The target is the bacterial LysR family transcriptional regulator YdcI: MEKNGLFSQRIRLRHLHTFVAVAQQGTLGRAAETLNLSQPALSKTLNELEQLTGTRLFERGRLGAQLTLVGEQFLTHAVKVLDALNSAARR

The starting antibody Fv, with heavy (HC) and light (LC) chains each numbered sequentially: VH: EVQLLESGGGLVQPGGSLRLSCAVSGIDFGISKMNWVRQAPGKGLEWIGIIYLFGEAYYATWAKGRFTISRDNSKNTVYLQMNSLRAEDTAVYYCARESGFTKGAKTLDLWGQGTLVTVSS VL: DIQMTQSPSSVSASVGDRVTITCQSSPSIDSGYLSWYQQKPGKAPKLLIYEGSSLQSGVPSRFSGSGSGTDFTLTISSLQPEDFATYYCGGKDSPNGPWTFGGGTKVEIK

Computed backbone of the complex, before any changes:
């Protein structure tokens, strides 16, 4: 998934960390716990990200938070960005 | 197309160590949660553990301390390091992908063919 | 951890028969984390049913799953020659919980 430059400039690492945490943990509560955040603060960050991308990345329901198809595409890019940062830190 | 291929099985003496590999192709490995499951001859399926996207792993209680799961996203490979092997560890070892990021099930929807580990004197 | 008790351990049946396999969890689990697998000798398990009742792509419609809470059922409405295999239920109590499998049900030709 590609973004225009202006839109991409407003997305911050905290948005990517929140997004990946929710995807991996499956619930906002567990994701908030792993990031040492309140669930309302985490939800606010996720809502900001969805506003910045202009689309829903998660559907919420009985089984927790699940990625939309667009959300899965975004996850691929988010993981690559975070992997690159982790690789740079390990040098 | 989609392939999960385990390797590294074989004969090993009690107390020995062995490292299994699972090479993954045809799916986006970087966003795949991977599991190891084993099956002793004539027995049922037994979950070993799971590894998440950045290498955090969780294990069945019986496997902690002896088994370690790791991954190398650059090689699309997940590993199972087994130490202090015992006769009861004799089994076919499977890797399996856990679905669950998109709509649909939290389930083991893709399985490799398995690799046999025999622990015998 | 949850426990999955599967019954019967084996069943002898003829082609065309209806076969029913049950799985009981302790404690109760959400059916969204309950799945059924088929395994033929020498082969890897294959997913049949996910989310308790949803049919995996490519699985014949003679397979169906039902149940909720503690009691789950796999039904083969008209047994075919290729259905002689061992069947397992598998489940978890949360999105990130460990997997637990039933002990298996071997469906054999009568």

Every structure and binding outcome here is a computer prediction, not a measurement.

Q: What does HC F54K with LC N96H do to the starting design?

A: The pair is predicted to diminish binding sharply. HC F54 lies against target V20, V79, L82 and D83, while LC N96 hydrogen-bonds to target Q25. Lysine probably suits the mostly hydrophobic patch poorly, but the variant cannot be placed reliably, so its contacts are unknown. The start remains the running best.

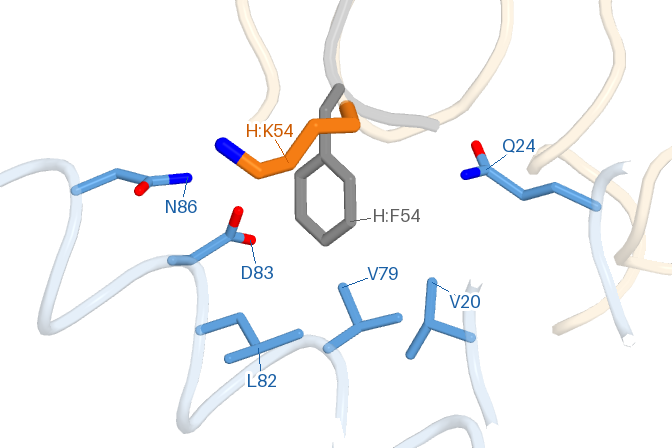
HC F54K overlaid on the earlier pose near target V20, V79, L82 and D83, with the old side chain gray, the new orange and the target's residues blue. Each close-up shows one of several predicted models, with close polar atoms joined by dashes; the text goes by what most predictions agree on, which may be fewer bonds.

Q: How does HC G100R/T102S fare?

A: It is predicted to boost binding and becomes the running best. Where glycine had no stable contact, HC R100 forms a salt bridge with target E72. HC S102 keeps threonine's contact with target E72, reaches L69, and hydrogen-bonds to E72 and Q66. These polar gains plausibly outweigh hydrogen bonds lost elsewhere, to target T76 and L67.

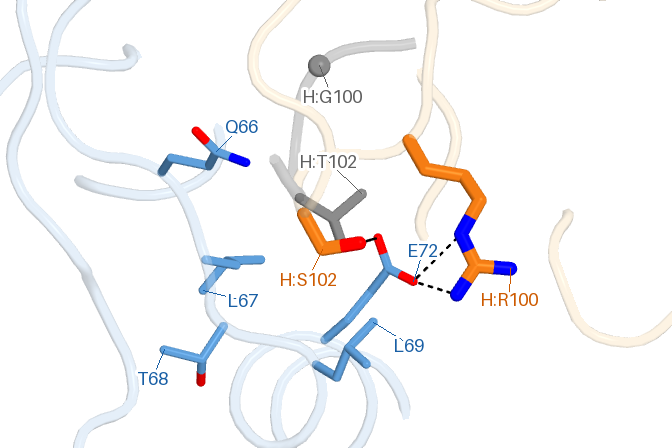
HC G100R/T102S beside target Q66, L69 and E72.

Q: What follows from HC R100G/F101K?

A: Predicted binding is greatly diminished, and the running best stands. Glycine cannot keep the salt bridge to target E72, and lysine replaces a ring nestled against target A23, L67 and L75. No dependable pose emerges, but a charge is probably unwelcome among those nonpolar residues.

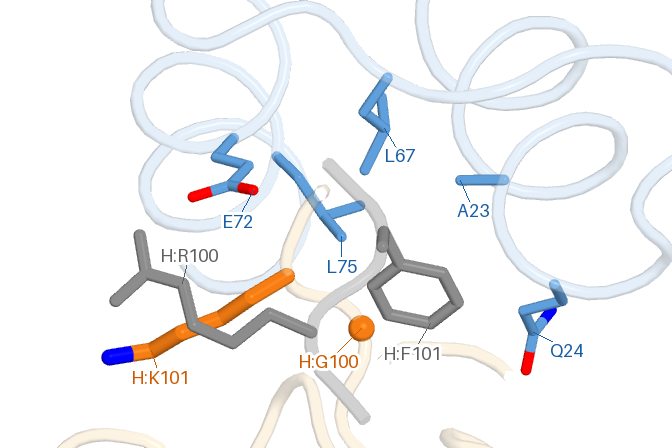
HC R100G/F101K with target A23, L67, E72 and L75.

Q: What about HC F54Y with LC N96K?

A: This trial is predicted to diminish binding severely and is dropped, with its pose unresolved. Tyrosine adds only a hydroxyl, which might be hard to accommodate near target V79 and L82. The cost could equally come from replacing LC N96, the hydrogen-bond partner of target Q25.

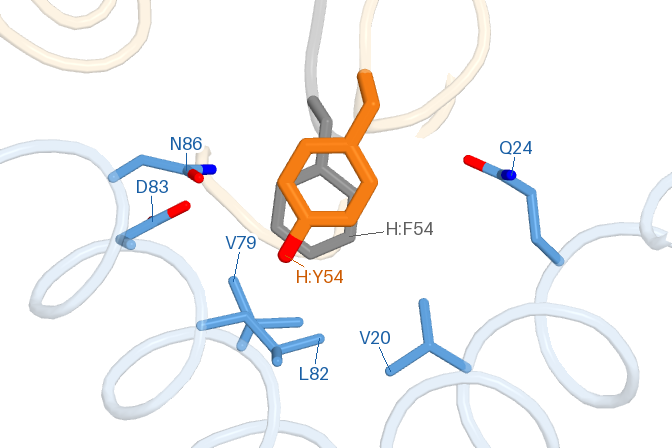
HC F54Y near target V20, V79, L82 and D83.

Q: How does HC I31Q/G104M compare with the running best?

A: It is expected to diminish binding greatly and is not kept. Polar glutamine replaces an isoleucine resting on target E72, L75 and T76, while methionine adds bulk where glycine grazed target Q66. Poorer packing or a disturbed CDR-H3 loop could be responsible, though there is no reliable pose to check.

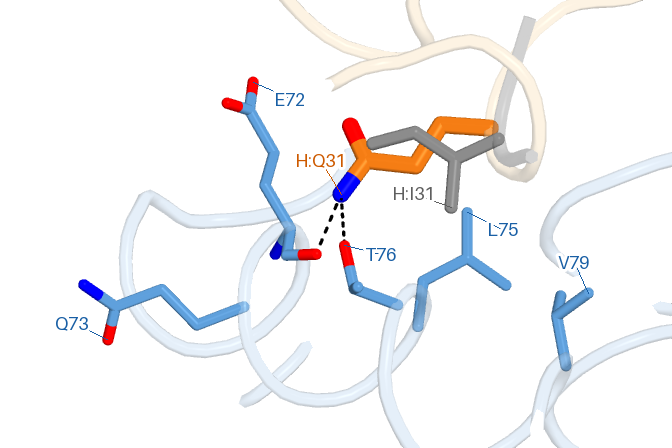
HC I31Q facing target E72, L75 and T76.

Q: What happens with HC F101T and LC D30E?

A: Modelled binding diminishes steeply, so neither is retained. Threonine is probably too small to cover target A23, L67 and L75 as HC F101 does. Glutamate preserves the charge of LC D30 but may alter its salt bridge to target R62. The new contacts cannot be established.

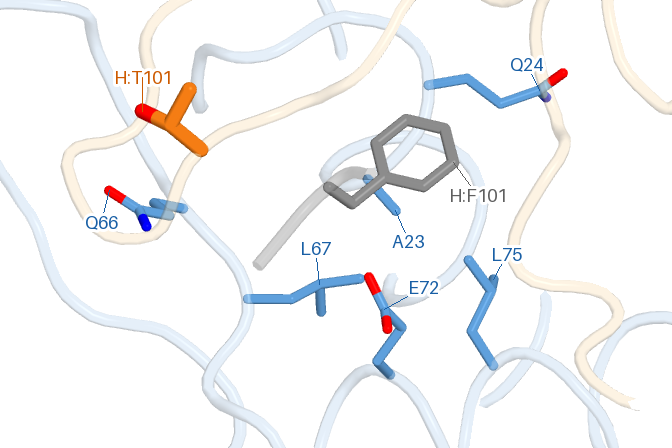
HC F101T overlaid on the earlier pose, near target A23, L67 and L75.

Q: What is the effect of HC R100K/S102Q?

A: It is predicted to diminish binding and is set aside. HC K100 only brushes target E72, where arginine made a salt bridge. HC Q102 still hydrogen-bonds to target E72 but loses serine's other contacts, and HC F101 slips off target A23 and L67. Preserving charge and polarity alone seems insufficient in this loop.

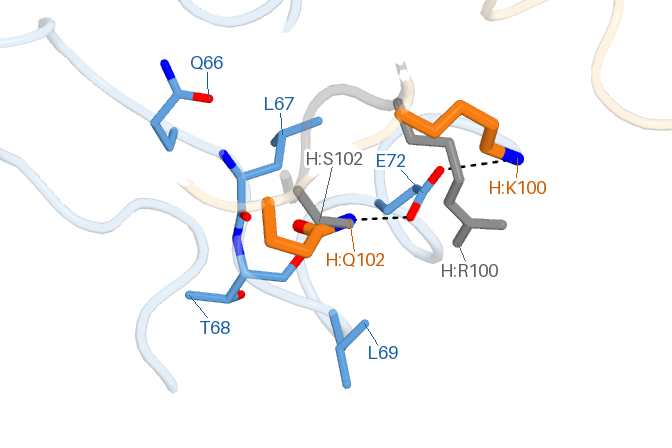
HC R100K/S102Q alongside target Q66, L67, L69 and E72.

Q: Where does HC G30V/K33S lead?

A: Predicted binding diminishes markedly, leaving the running best unchanged. Serine may be too short for the hydrogen bond HC K33 makes to the target Q24 backbone. Valine may strain the loop where glycine skimmed target V79. The pose is too uncertain to distinguish these explanations.

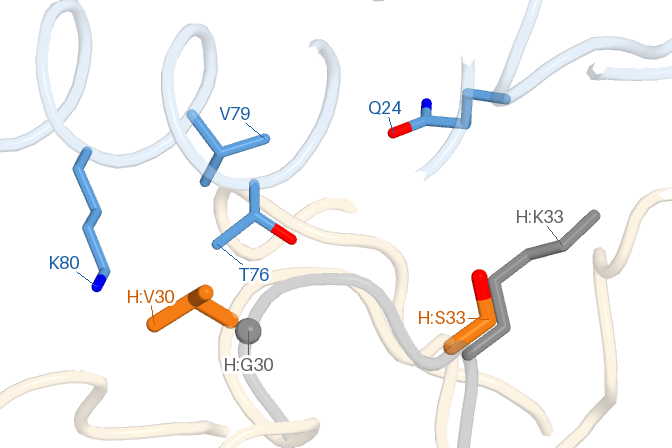
HC G30V/K33S with target Q24 and V79.

Q: How does HC K33L/K106W perform?

A: It is predicted to boost binding greatly, and both substitutions join the running best. HC K106 had no lasting contact, whereas the broad tryptophan ring lies against target G26, L63 and Q66. HC L33 gives up lysine's hydrogen bond to target Q24 and hardly meets that residue.

Meanwhile, HC R100 trades its packing against target E72 for hydrogen bonds to the backbones of Q24 and L67, and HC D28 regains its bond to target T76. Some packing at target V20 and L75 is lost. The surface covered by tryptophan is a likely contributor to the gain, although neither substitution is tested alone.

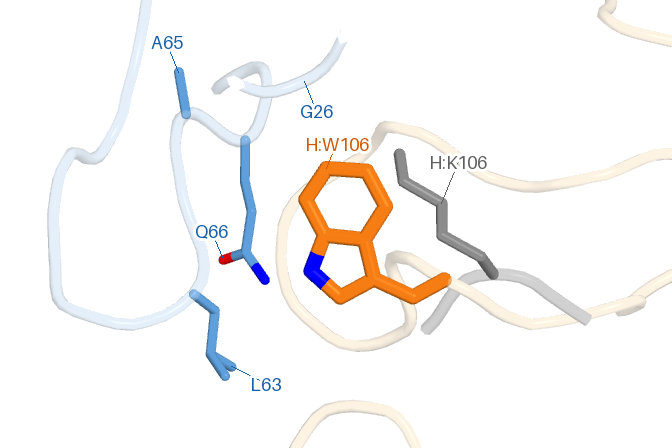
HC K106W beside target G26, L63, A65 and Q66.

Q: What does HC R100G/S102T, restoring the original residues, do now?

A: The reversal is predicted to diminish binding sharply and is discarded. Glycine loses both of arginine's links, to target Q24 and L67. HC T102 touches target L67 and bonds to Q66, but lacks serine's hydrogen bonds to L67. HC F101 recovers a backbone bond to target L67, apparently too little compensation.

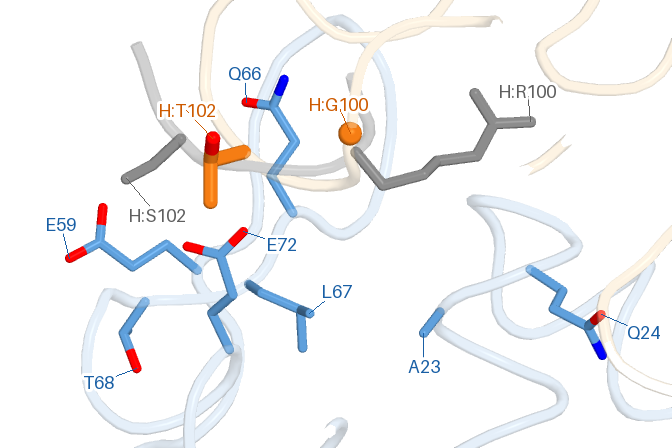
HC R100G/S102T near target Q24, Q66 and L67.

Q: What comes of HC G30S/Y58K?

A: Predicted binding gets a boost, making this the running best. HC S30, like glycine, only grazes target V79. HC Y58 had no persistent contact, and its replacement sits near target R30, where like charges would ordinarily repel. The contacts do not explain this gain.

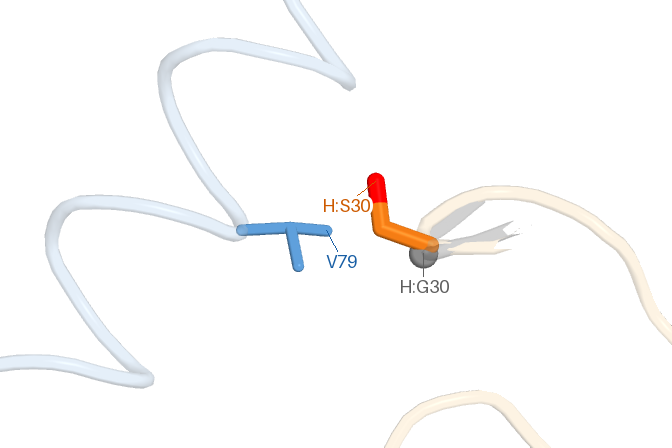
HC G30S next to target V79.

Q: How does LC Y33A/E51Q turn out?

A: It is predicted to diminish binding substantially and is not adopted. LC Y33 both leans on target L63 and hydrogen-bonds to its backbone, while alanine scarcely reaches it. LC position 51 has only marginal contact with target L63 and Q66 before and after. Losing tyrosine is the likelier cause, though the charge change may contribute.

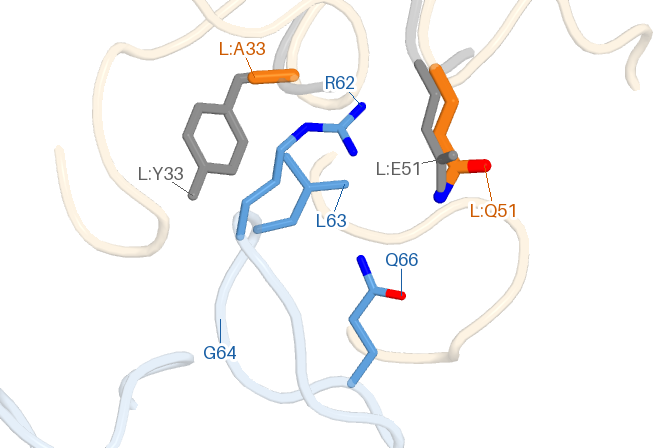
LC Y33A/E51Q with target R62, L63 and Q66.

Q: And HC R100T/S102V?

A: Computed binding is much diminished, and the running best holds. Both positions keep their backbone bonds to target L67, and valine adds contact with target E59 and Q66. However, threonine lacks arginine's hydrogen bonds to the target A23 and Q24 backbones, and HC W106 loses target A65 and Q66. Backbone pairing alone appears insufficient.

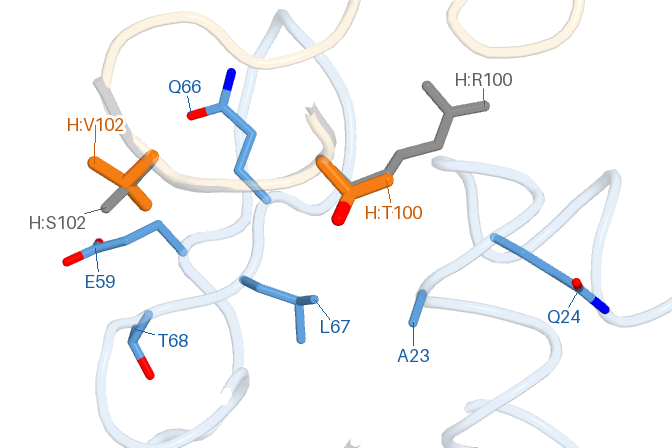
HC R100T/S102V among target A23, Q24, E59, Q66 and L67.

Q: What does HC F54E with LC P95N bring?

A: The pair is predicted to diminish binding heavily and is rejected. Glutamate puts a charge where phenylalanine met hydrophobic target V79 and L82, and asparagine replaces a rigid proline lying against target G26 and T27. Either could weaken packing, but the complex cannot be modelled with confidence.

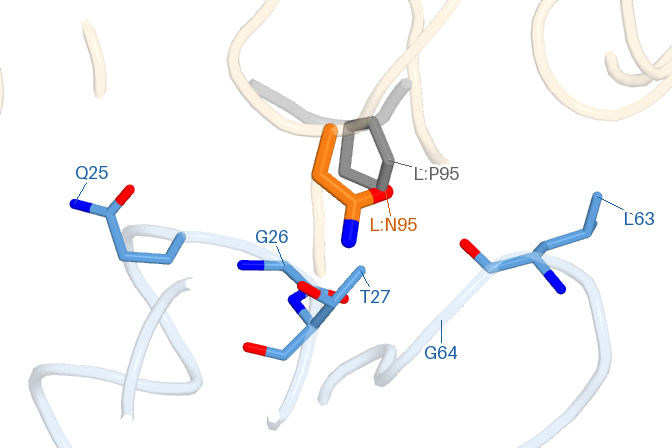
LC P95N overlaid on the earlier pose, near target G26 and T27.

Q: What results from HC I31E with LC Y33P?

A: Binding is expected to diminish drastically, and neither is carried forward. Glutamate may be repelled by target E72 and fit poorly against L75, both touched by isoleucine. Proline removes the tyrosine that engages target L63 and may distort its loop. No trustworthy pose is available to confirm either idea.

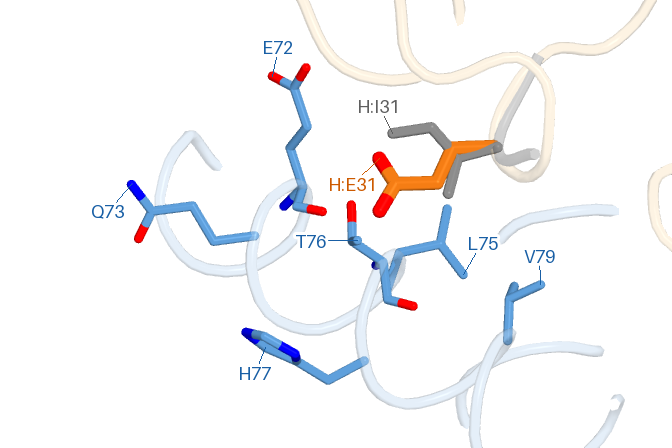
HC I31E overlaid on the earlier pose, near target E72, L75 and T76.

The overall best design carries HC G30S/K33L/Y58K/G100R/T102S/K106W, together predicted to boost binding greatly over the start: VH: EVQLLESGGGLVQPGGSLRLSCAVSGIDFSISLMNWVRQAPGKGLEWIGIIYLFGEAKYATWAKGRFTISRDNSKNTVYLQMNSLRAEDTAVYYCARESRFSKGAWTLDLWGQGTLVTVSS VL: DIQMTQSPSSVSASVGDRVTITCQSSPSIDSGYLSWYQQKPGKAPKLLIYEGSSLQSGVPSRFSGSGSGTDFTLTISSLQPEDFATYYCGGKDSPNGPWTFGGGTKVEIK

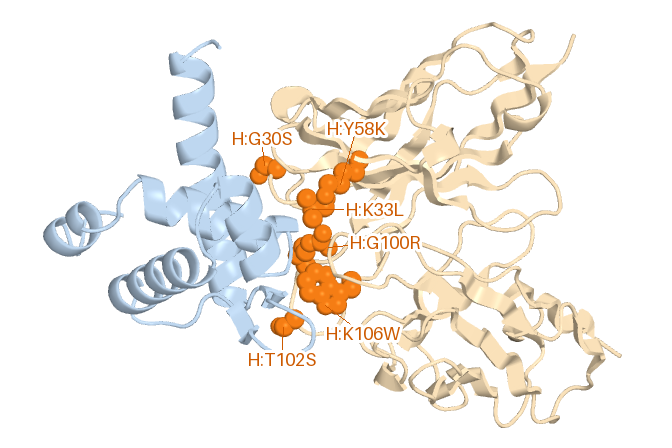
The whole final complex, with the target pale blue, the binder pale orange and side chains that differ from the start as orange spheres.

For this target, the predictions favor a CDR-H3 that pairs with the target L67 backbone and surrounds it with well-fitted side chains. That means arginine at HC 100 to reach the target A23 and Q24 backbones, phenylalanine at HC 101 against target L67, a small polar serine at HC 102, and tryptophan at HC 106 across target G26, L63, A65 and Q66.

Around that loop, they favor hydrophobic HC I31 and F54 against the helical surface bearing target L75, V79 and L82, and aromatic LC Y33 on target L63. The best design also retains acidic LC D30 opposite target R62, LC P95 against target G26 and T27, and the LC N96 amide bonded to target Q25.

They disfavor charged or polar replacements at HC 31, 54 and 101, removal of the LC Y33 ring, and every tested departure from the HC R100 and S102 pairing. Because all substitutions come in pairs, each preference at a single position remains an inference.